# A nanobody against Thermococcus kodakarensis transcription factor E

Target, the HTH TFE/IIEalpha-type domain: KNKELLEIAQEIGGEEAVEVVKALEKMKEATDEELAEATGIRVNTVRRILYMLNDEGLADFKRIRDPETGWYYYYWRLETKKLP

Starting nanobody: DVQLVESGGGLVQPGGSLRLSCAASGFDFDDYTMGWFRQAPGKEREFIGAIVWSFGYAYYAISERGRFTISRDNSKNTLYLQMNSLRPEDTAVYYCAALRRGRAMRGATRYSLYWGQGTLVTVSS

Here is the predicted structure of the unmutated complex.
């Protein structure tokens, strides 16, 4: 599953997509801002990669309101159940 | 009240090692990404790295060369920085910082971060 996920990431967005997937796998759950800081990739690029993975069913998110600020944050997770 | 208290700084010879600690209180440690910054005399405060709230994954500023390791012990509400192969240019005040999950630490304003008072590390012969 991991090898196939990385191959799909490479096809979707090259080396940067592979880096995002590796970071998210280790972090388990993260926002695009957290992933961008962890990888050194610009947040707009990270966000695009995450939504491309989502279109393939390989990443999903949940929307959580921060009780201190009232802002919503999208926390992403990898989804590998579709992979053989 | 939120408190971050760094300790473990001191004088060390080049090539030596130090382990810094940051004791945290006043907030739910598990919901915060913890990080280390440093500030050398006459320079701007510089991000070293952070360790995430959810699983303890550590990441480092792109300029780091693998000499520093960040870890956390959530049972003790404590953040650590292991520094190896120290050089005179690592001389700085080292600051612990805390940021509620969801945001990037370097992109946050100083009002979004909690800060410790700092601990001085001097690397000299």
């Amino acid at each position: 599953k991991n090898k196939e996920l990385l191959e799909i990431a490479q096809e979707i967005g090259g080396e940067e997509a592979v880096e995002v997937v590796k970071a998210l796998e280790k972090m388990k759950e993260a926002t695009d801002e957290e992933l961008a800081e962890a990888t050194g990739i610009r947040v707009n690029t990270v966000r695009r990669i995450l939504y491309m993975l989502n279109d393939e069913g390989l990443a999903d998110f949940k929307r959580i309101r921060d009780p201190e600020t009232g802002w919503y944050y999208y926390y992403w997770r990898l989804e590998t159940k579709k992979l053989p | 009240d939120v408190q971050l208290v760094e300790s473990g700084g001191g004088l060390v010879q080049p090539g030596g090692s130090l382990r810094l600690s940051c004791a945290a209180s006043g907030f739910d440690f598990d919901d915060y990404t913890m990080g280390w910054f440093r500030q050398a005399p006459g320079k701007e405060r510089e991000f070293i790295g952070a360790i995430v709230w959810s699983f303890g994954y550590a990441y480092y500023a792109i300029s780091e060369r693998g000499r520093f390791t960040i870890s956390r012990d959530n049972s003790k509400n404590t953040l650590y920085l292991q520094m190896n192969s120290l050089r005179p240019e690592d001389t700085a005040v080292y600051y612990c910082a805390a940021l509620r999950r969801g945001r990037a630490m370097r992109g946050a304003t100083r009002y979004s971060l909690y800060w410790g008072q700092g601990t001085l590390v001097t690397v000299s012969s």

The site has an acidic helical face, formed by target E33, E34 and E37, beside target M27 and the strand residues Y73 and Y75. The nanobody's CDR2 covers the area around target M27, while CDR3 offers backbone hydrogen bonds and arginines to the glutamates.

All structures and outcomes here are computational estimates, with no measurement behind them. Numbering runs sequentially along each chain, without an antibody scheme, and residues belong to the nanobody unless marked as the target's.

## CDR3 and CDR2 around the acidic helix

M105 and R106 both hydrogen-bond to target E37 through their backbones, and R106 adds a salt bridge. What does M105->I/R106->Q do?

The mutant ranks level with the starting design, which remains the baseline. Both backbone bonds survive, and glutamine hydrogen-bonds to target E37, suggesting that the charge is dispensable.

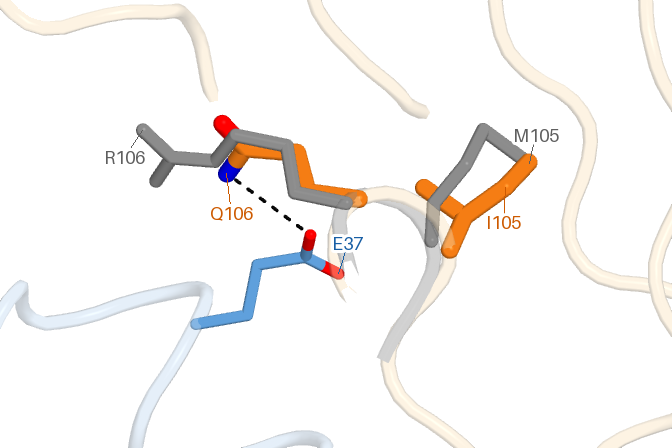
M105->I/R106->Q beside target E37, with old side chains gray, new ones orange and target residues blue. Throughout, dashed lines are the polar contacts of just the one model drawn; the description keeps to bonds found in a majority of the models.

A104 rests against target E33 and E37, with a backbone bond to the former. How does A104->N/R106->L fare, again removing the arginine's salt bridge?

It ranks far worse and has no reliable pose. Asparagine may crowd the helix, and leucine's side chain cannot hydrogen-bond to glutamate, but their effects cannot be separated.

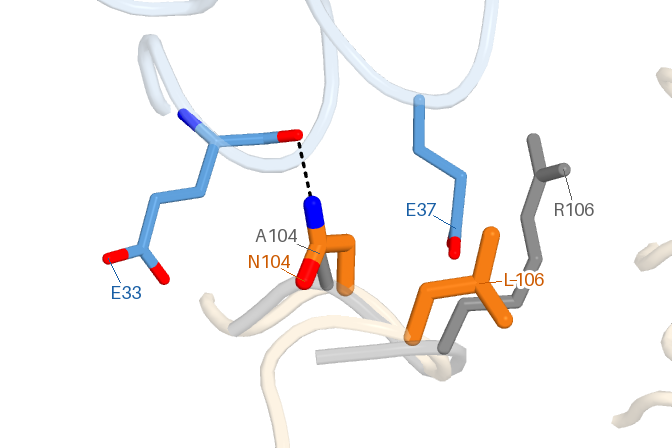
A104->N/R106->L beside target E33 and E37.

F55 leans on target K28, and A104 bonds to target E33. What follows from F55->Y/A104->P?

The modelled interface deteriorates slightly. Y55 also reaches target M27 and R103 gains salt bridges, but proline, lacking an amide hydrogen, loses the backbone bond. W53 and S54 shed contacts too, so the losses may narrowly outweigh the gains.

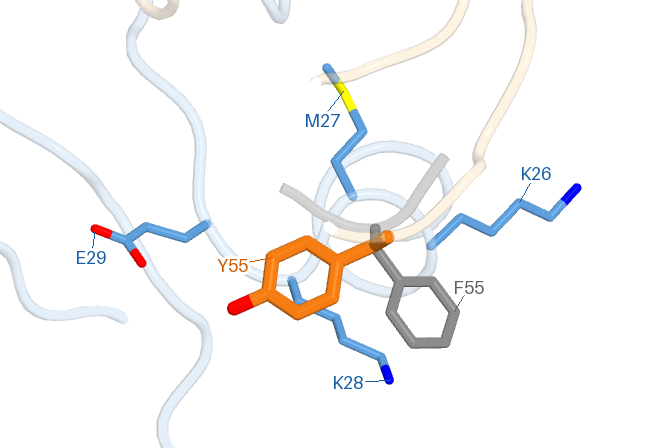
F55->Y beside target K26, M27, K28 and E29.

Y59 lies against target E37 and A38, hydrogen-bonding to the same glutamate that R106 pairs with. What about Y59->M/R106->W?

This mutant underperforms badly in silico and cannot be placed with confidence. Removing two polar partners of target E37 at once is a plausible cause.

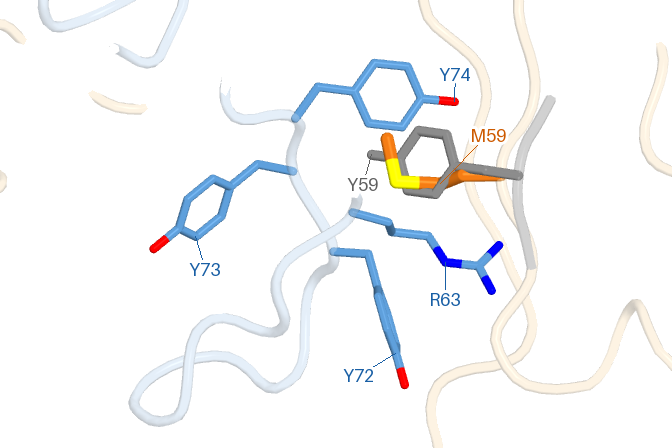
Y59->M with target R63, Y72, Y73 and Y74, the old binder overlaid on the new pose.

L99 makes no steady target contact. What happens with L99->K/M105->I/R106->Q, which also repeats the earlier pair at target E37?

It ranks far worse, with no dependable pose. Since the pair alone is neutral, L99->K is implicated. Lysine may disturb the packing that supports CDR3, though no target contact explains it.

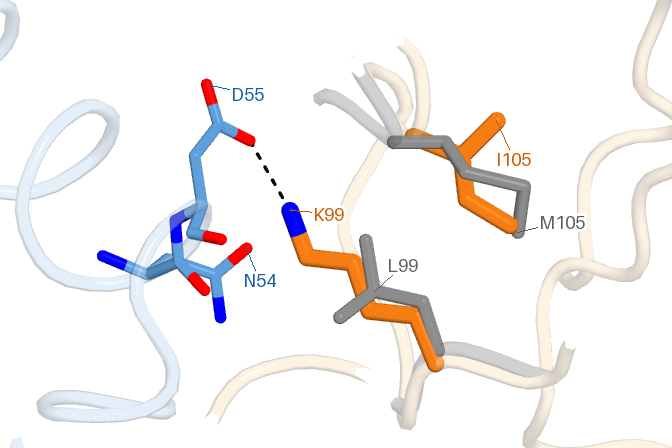
L99->K and M105->I with target N54 and D55, the old binder overlaid on the new pose.

## The methionine patch and the strands

V52 touches target M27, while R100 meets target D66 and E68, forming a salt bridge with the aspartate. How does V52->L/R100->S compare?

The pair is expected to hurt, and its pose is uncertain. Either crowding by leucine or removal of the salt bridge could be responsible.

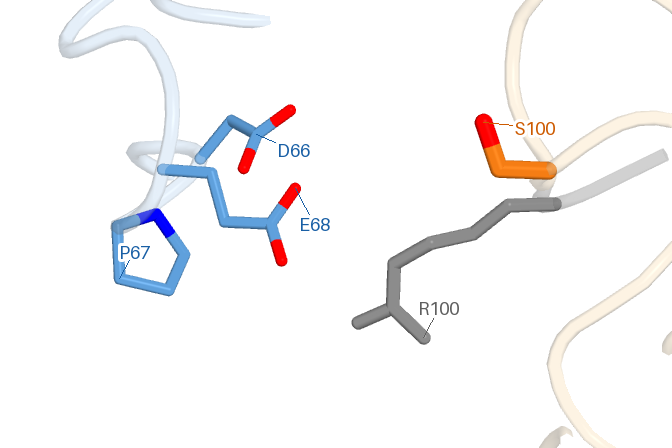
R100->S beside target D66, P67 and E68.

Y57 covers target K26 and M27, and R103 pairs with target E33 while lying against target Y73. Where does Y57->W/R103->Y rank?

It ranks worse, without a trustworthy pose. The larger indole may fit poorly, or the acidic surface may favor keeping a positive charge at 103.

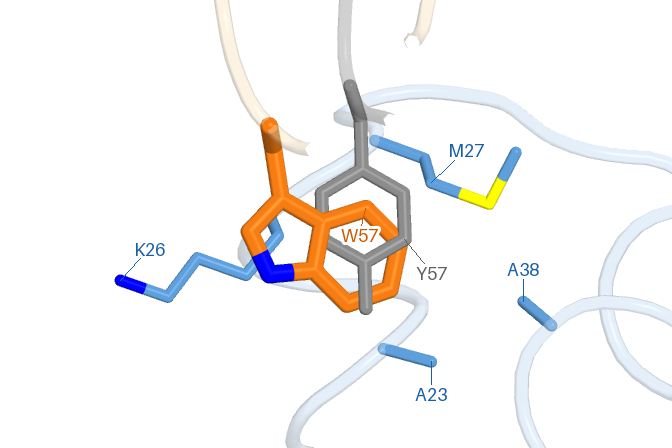
Y57->W beside target A23, K26, M27 and A38.

F55 contacts target K28, whereas S112 has no steady partner on the target. What does F55->V/S112->D bring?

The modelled interface improves, and this becomes the baseline. V55 touches both target M27 and K28. A compact side chain may sit better here, but an indirect contribution from D112 is also possible.

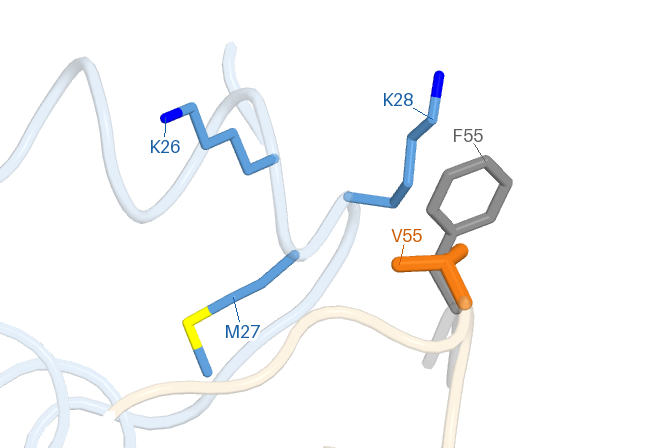
F55->V beside target K26, M27 and K28.

## The loops facing target E33, E34 and E37

M105 bonds to target E37 through its backbone, while G107 and T109 make no lasting contact. What is the effect of M105->I/G107->T/T109->P?

It outperforms the baseline in silico, and all three substitutions carry forward. I105 keeps its bond, T107 adds a backbone bond to target E37, and R101 adds one to target Y75, although R103 and A104 lose polar links to target E33. Threonine and proline may stiffen the loop in a useful shape.

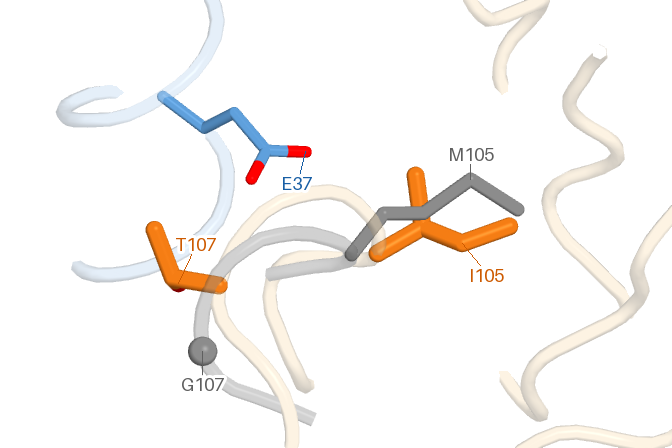
M105->I and G107->T beside target E37.

W53 touches target E29 and Y75 and hydrogen-bonds to target E34. The G102 backbone bonds to target T31 and E34. What comes of W53->F/G102->V?

The modelled interface deteriorates sharply, leaving no credible pose. Phenylalanine lacks the indole's hydrogen-bond donor, and valine may obstruct the close approach that glycine allows.

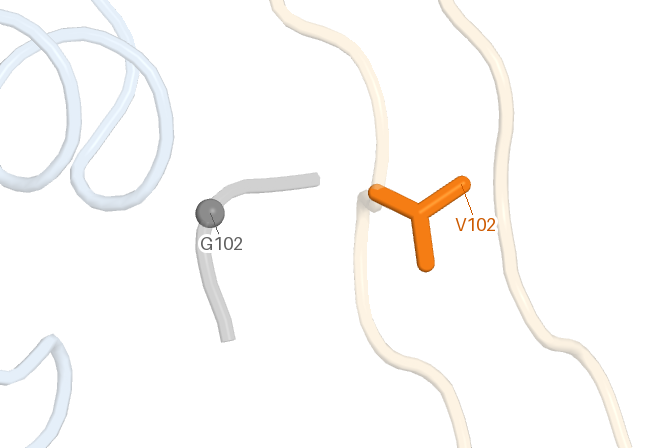
G102->V, the old binder overlaid on the new pose, with no target residue near enough to draw.

Suppose that same tryptophan changes along with T107, a backbone partner of target E37. How does W53->Y/T107->Y do?

It ranks worse. Y53 trades the tryptophan's contacts for a bond to the backbone of target E29, and Y107 only grazes target E37. R101 gains a salt bridge, but S54 and V55 lose contacts, suggesting that CDR2 sits less snugly.

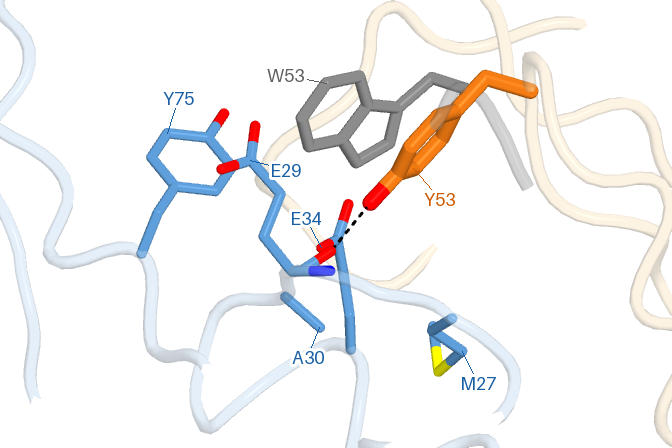
W53->Y beside target M27, E29, A30, E34 and Y75.

R103 now rests on target Y73, and the I105 backbone bonds to target E37. What does R103->K/I105->M change?

The mutant underperforms in silico. Both contacts persist, yet T107 loses its bond to target E37 and S54 its bond to target E29. Arginine, the branched isoleucine or both may help position the loops.

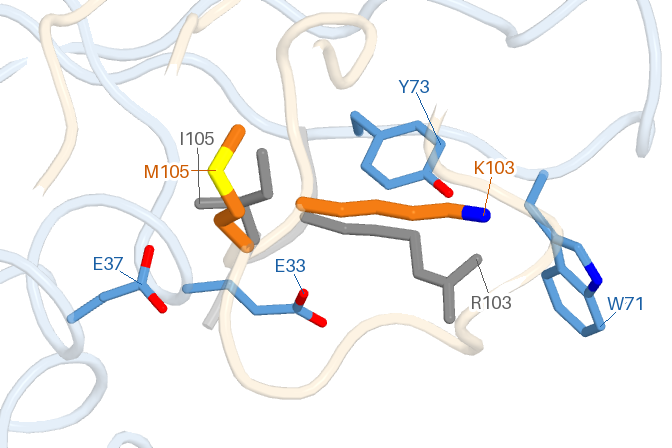
R103->K/I105->M beside target E33, E37, W71 and Y73.

V55 sits against target M27 and K28. What if it joins that pair, in V55->Y/R103->K/I105->M?

This also ranks worse than the baseline. Y55 touches only target K28, and T107 again loses its bond, though G102 gains one to target Y75. The other two substitutions already underperform together, so tyrosine's share is unclear.

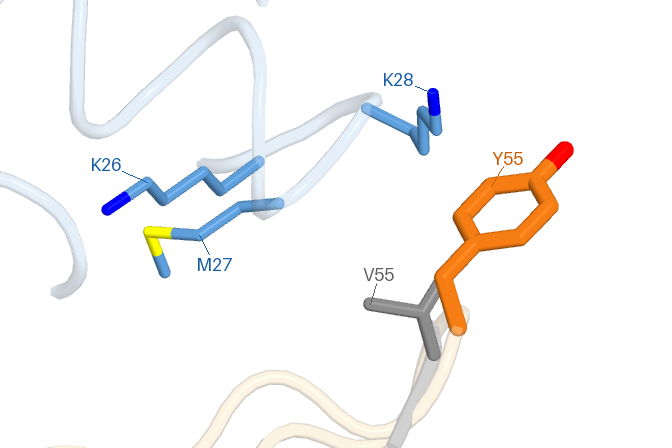
V55->Y beside target K26, M27 and K28.

## CDR1 and its neighboring loops

Neither F29 nor M34 in the nanobody's CDR1 steadily touches the target. What does F29->S/M34->L do?

It ranks better and becomes the baseline. The new residues make no steady contact either, but R101 now forms a salt bridge with target E34 and bonds to the backbone of target E29, while W53 gives up its contacts. Altered packing within the nanobody may let the arginine take over from the tryptophan.

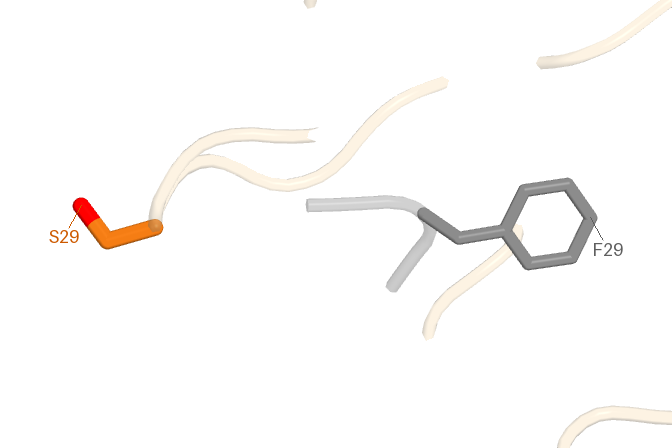
F29->S, the old binder overlaid on the new pose, with no target residue within drawing range.

Y57 lies on target K26 and M27, and in this baseline A104 again bonds to target E33. How does Y57->F/A104->P fare?

The ranking is essentially unchanged, so the baseline stays. Both positions keep their packing, while backbone bonds from 104 to target E33 and from G102 to target Y75 disappear. The ring at 57 seems to matter more than its hydroxyl.

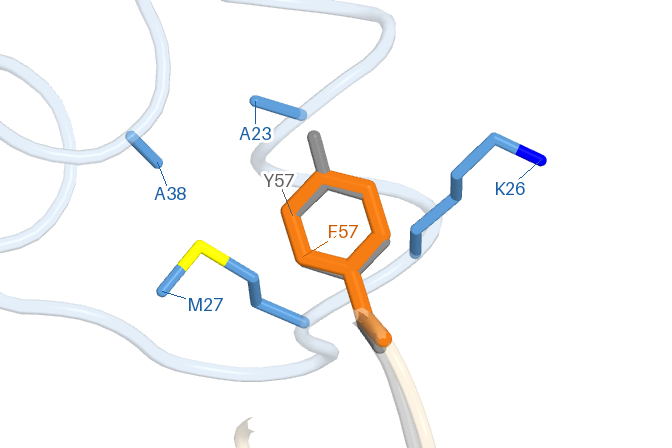
Y57->F beside target A23, K26, M27 and A38.

Y59 hydrogen-bonds to target E37, and the G102 backbone to target T31, E34 and Y75. What follows from Y59->L/G102->K?

The pair is expected to hurt greatly, and no reliable pose emerges. Leucine cannot replace the hydroxyl's bond, and lysine may not fit in glycine's place despite the nearby negative charge.

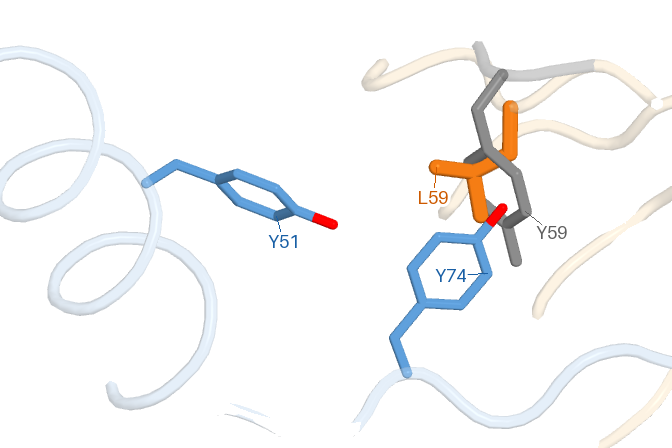
Y59->L with target Y51 and Y74, the old binder overlaid on the new pose.

Y59 contacts target E37 and A38, while the R101 side chain engages target E29 and E34. Where does Y59->W/R101->T land?

It ranks far worse. W59 retains the tyrosine's contacts and adds target M27, but T101 keeps only the backbone bond to target Y75. V52 loses target M27, and G102 and A104 each lose a bond. Removing the arginine is a likely cause, although the bulkier tryptophan may also displace its neighbors.

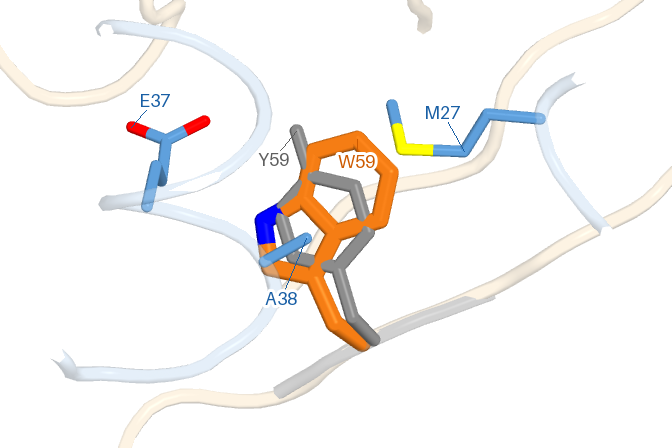
Y59->W beside target M27, E37 and A38.

## The whole interface

The best design carries F29->S/M34->L/F55->V/M105->I/G107->T/T109->P/S112->D. It ranks far better than the start, and its interface is predicted with confidence.

Its sequence: DVQLVESGGGLVQPGGSLRLSCAASGFDSDDYTLGWFRQAPGKEREFIGAIVWSVGYAYYAISERGRFTISRDNSKNTLYLQMNSLRPEDTAVYYCAALRRGRAIRTAPRYDLYWGQGTLVTVSS

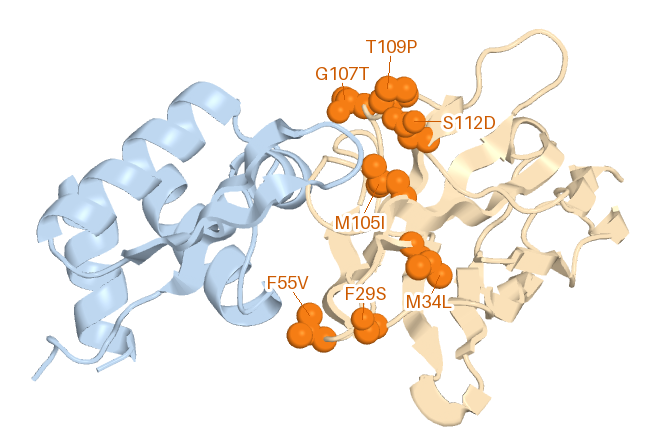
The final complex, with the target pale blue, the binder pale orange and side chains that differ from the start as orange spheres.

The predictions favor a CDR3 that lays its backbone along target T31, E33, E34 and E37. That points to glycine at 102, a compact residue at 104, and the combination of I105, T107 and P109. Arginine suits 101, where it pairs with target E34, and 103, against target Y73, while a neutral hydrogen-bond donor appears sufficient at 106.

In CDR2, they favor valines at 52 and 55 and a tyrosine or phenylalanine at 57 around target M27, with Y59 bonding to target E37. Supporting positions also count, as the S29 and L34 pair shows.

They argue against lysine at 99 and, less certainly because the substitutions come in pairs, against bulk at 102, hydrophobic residues at 106, and replacing Y59 or R101.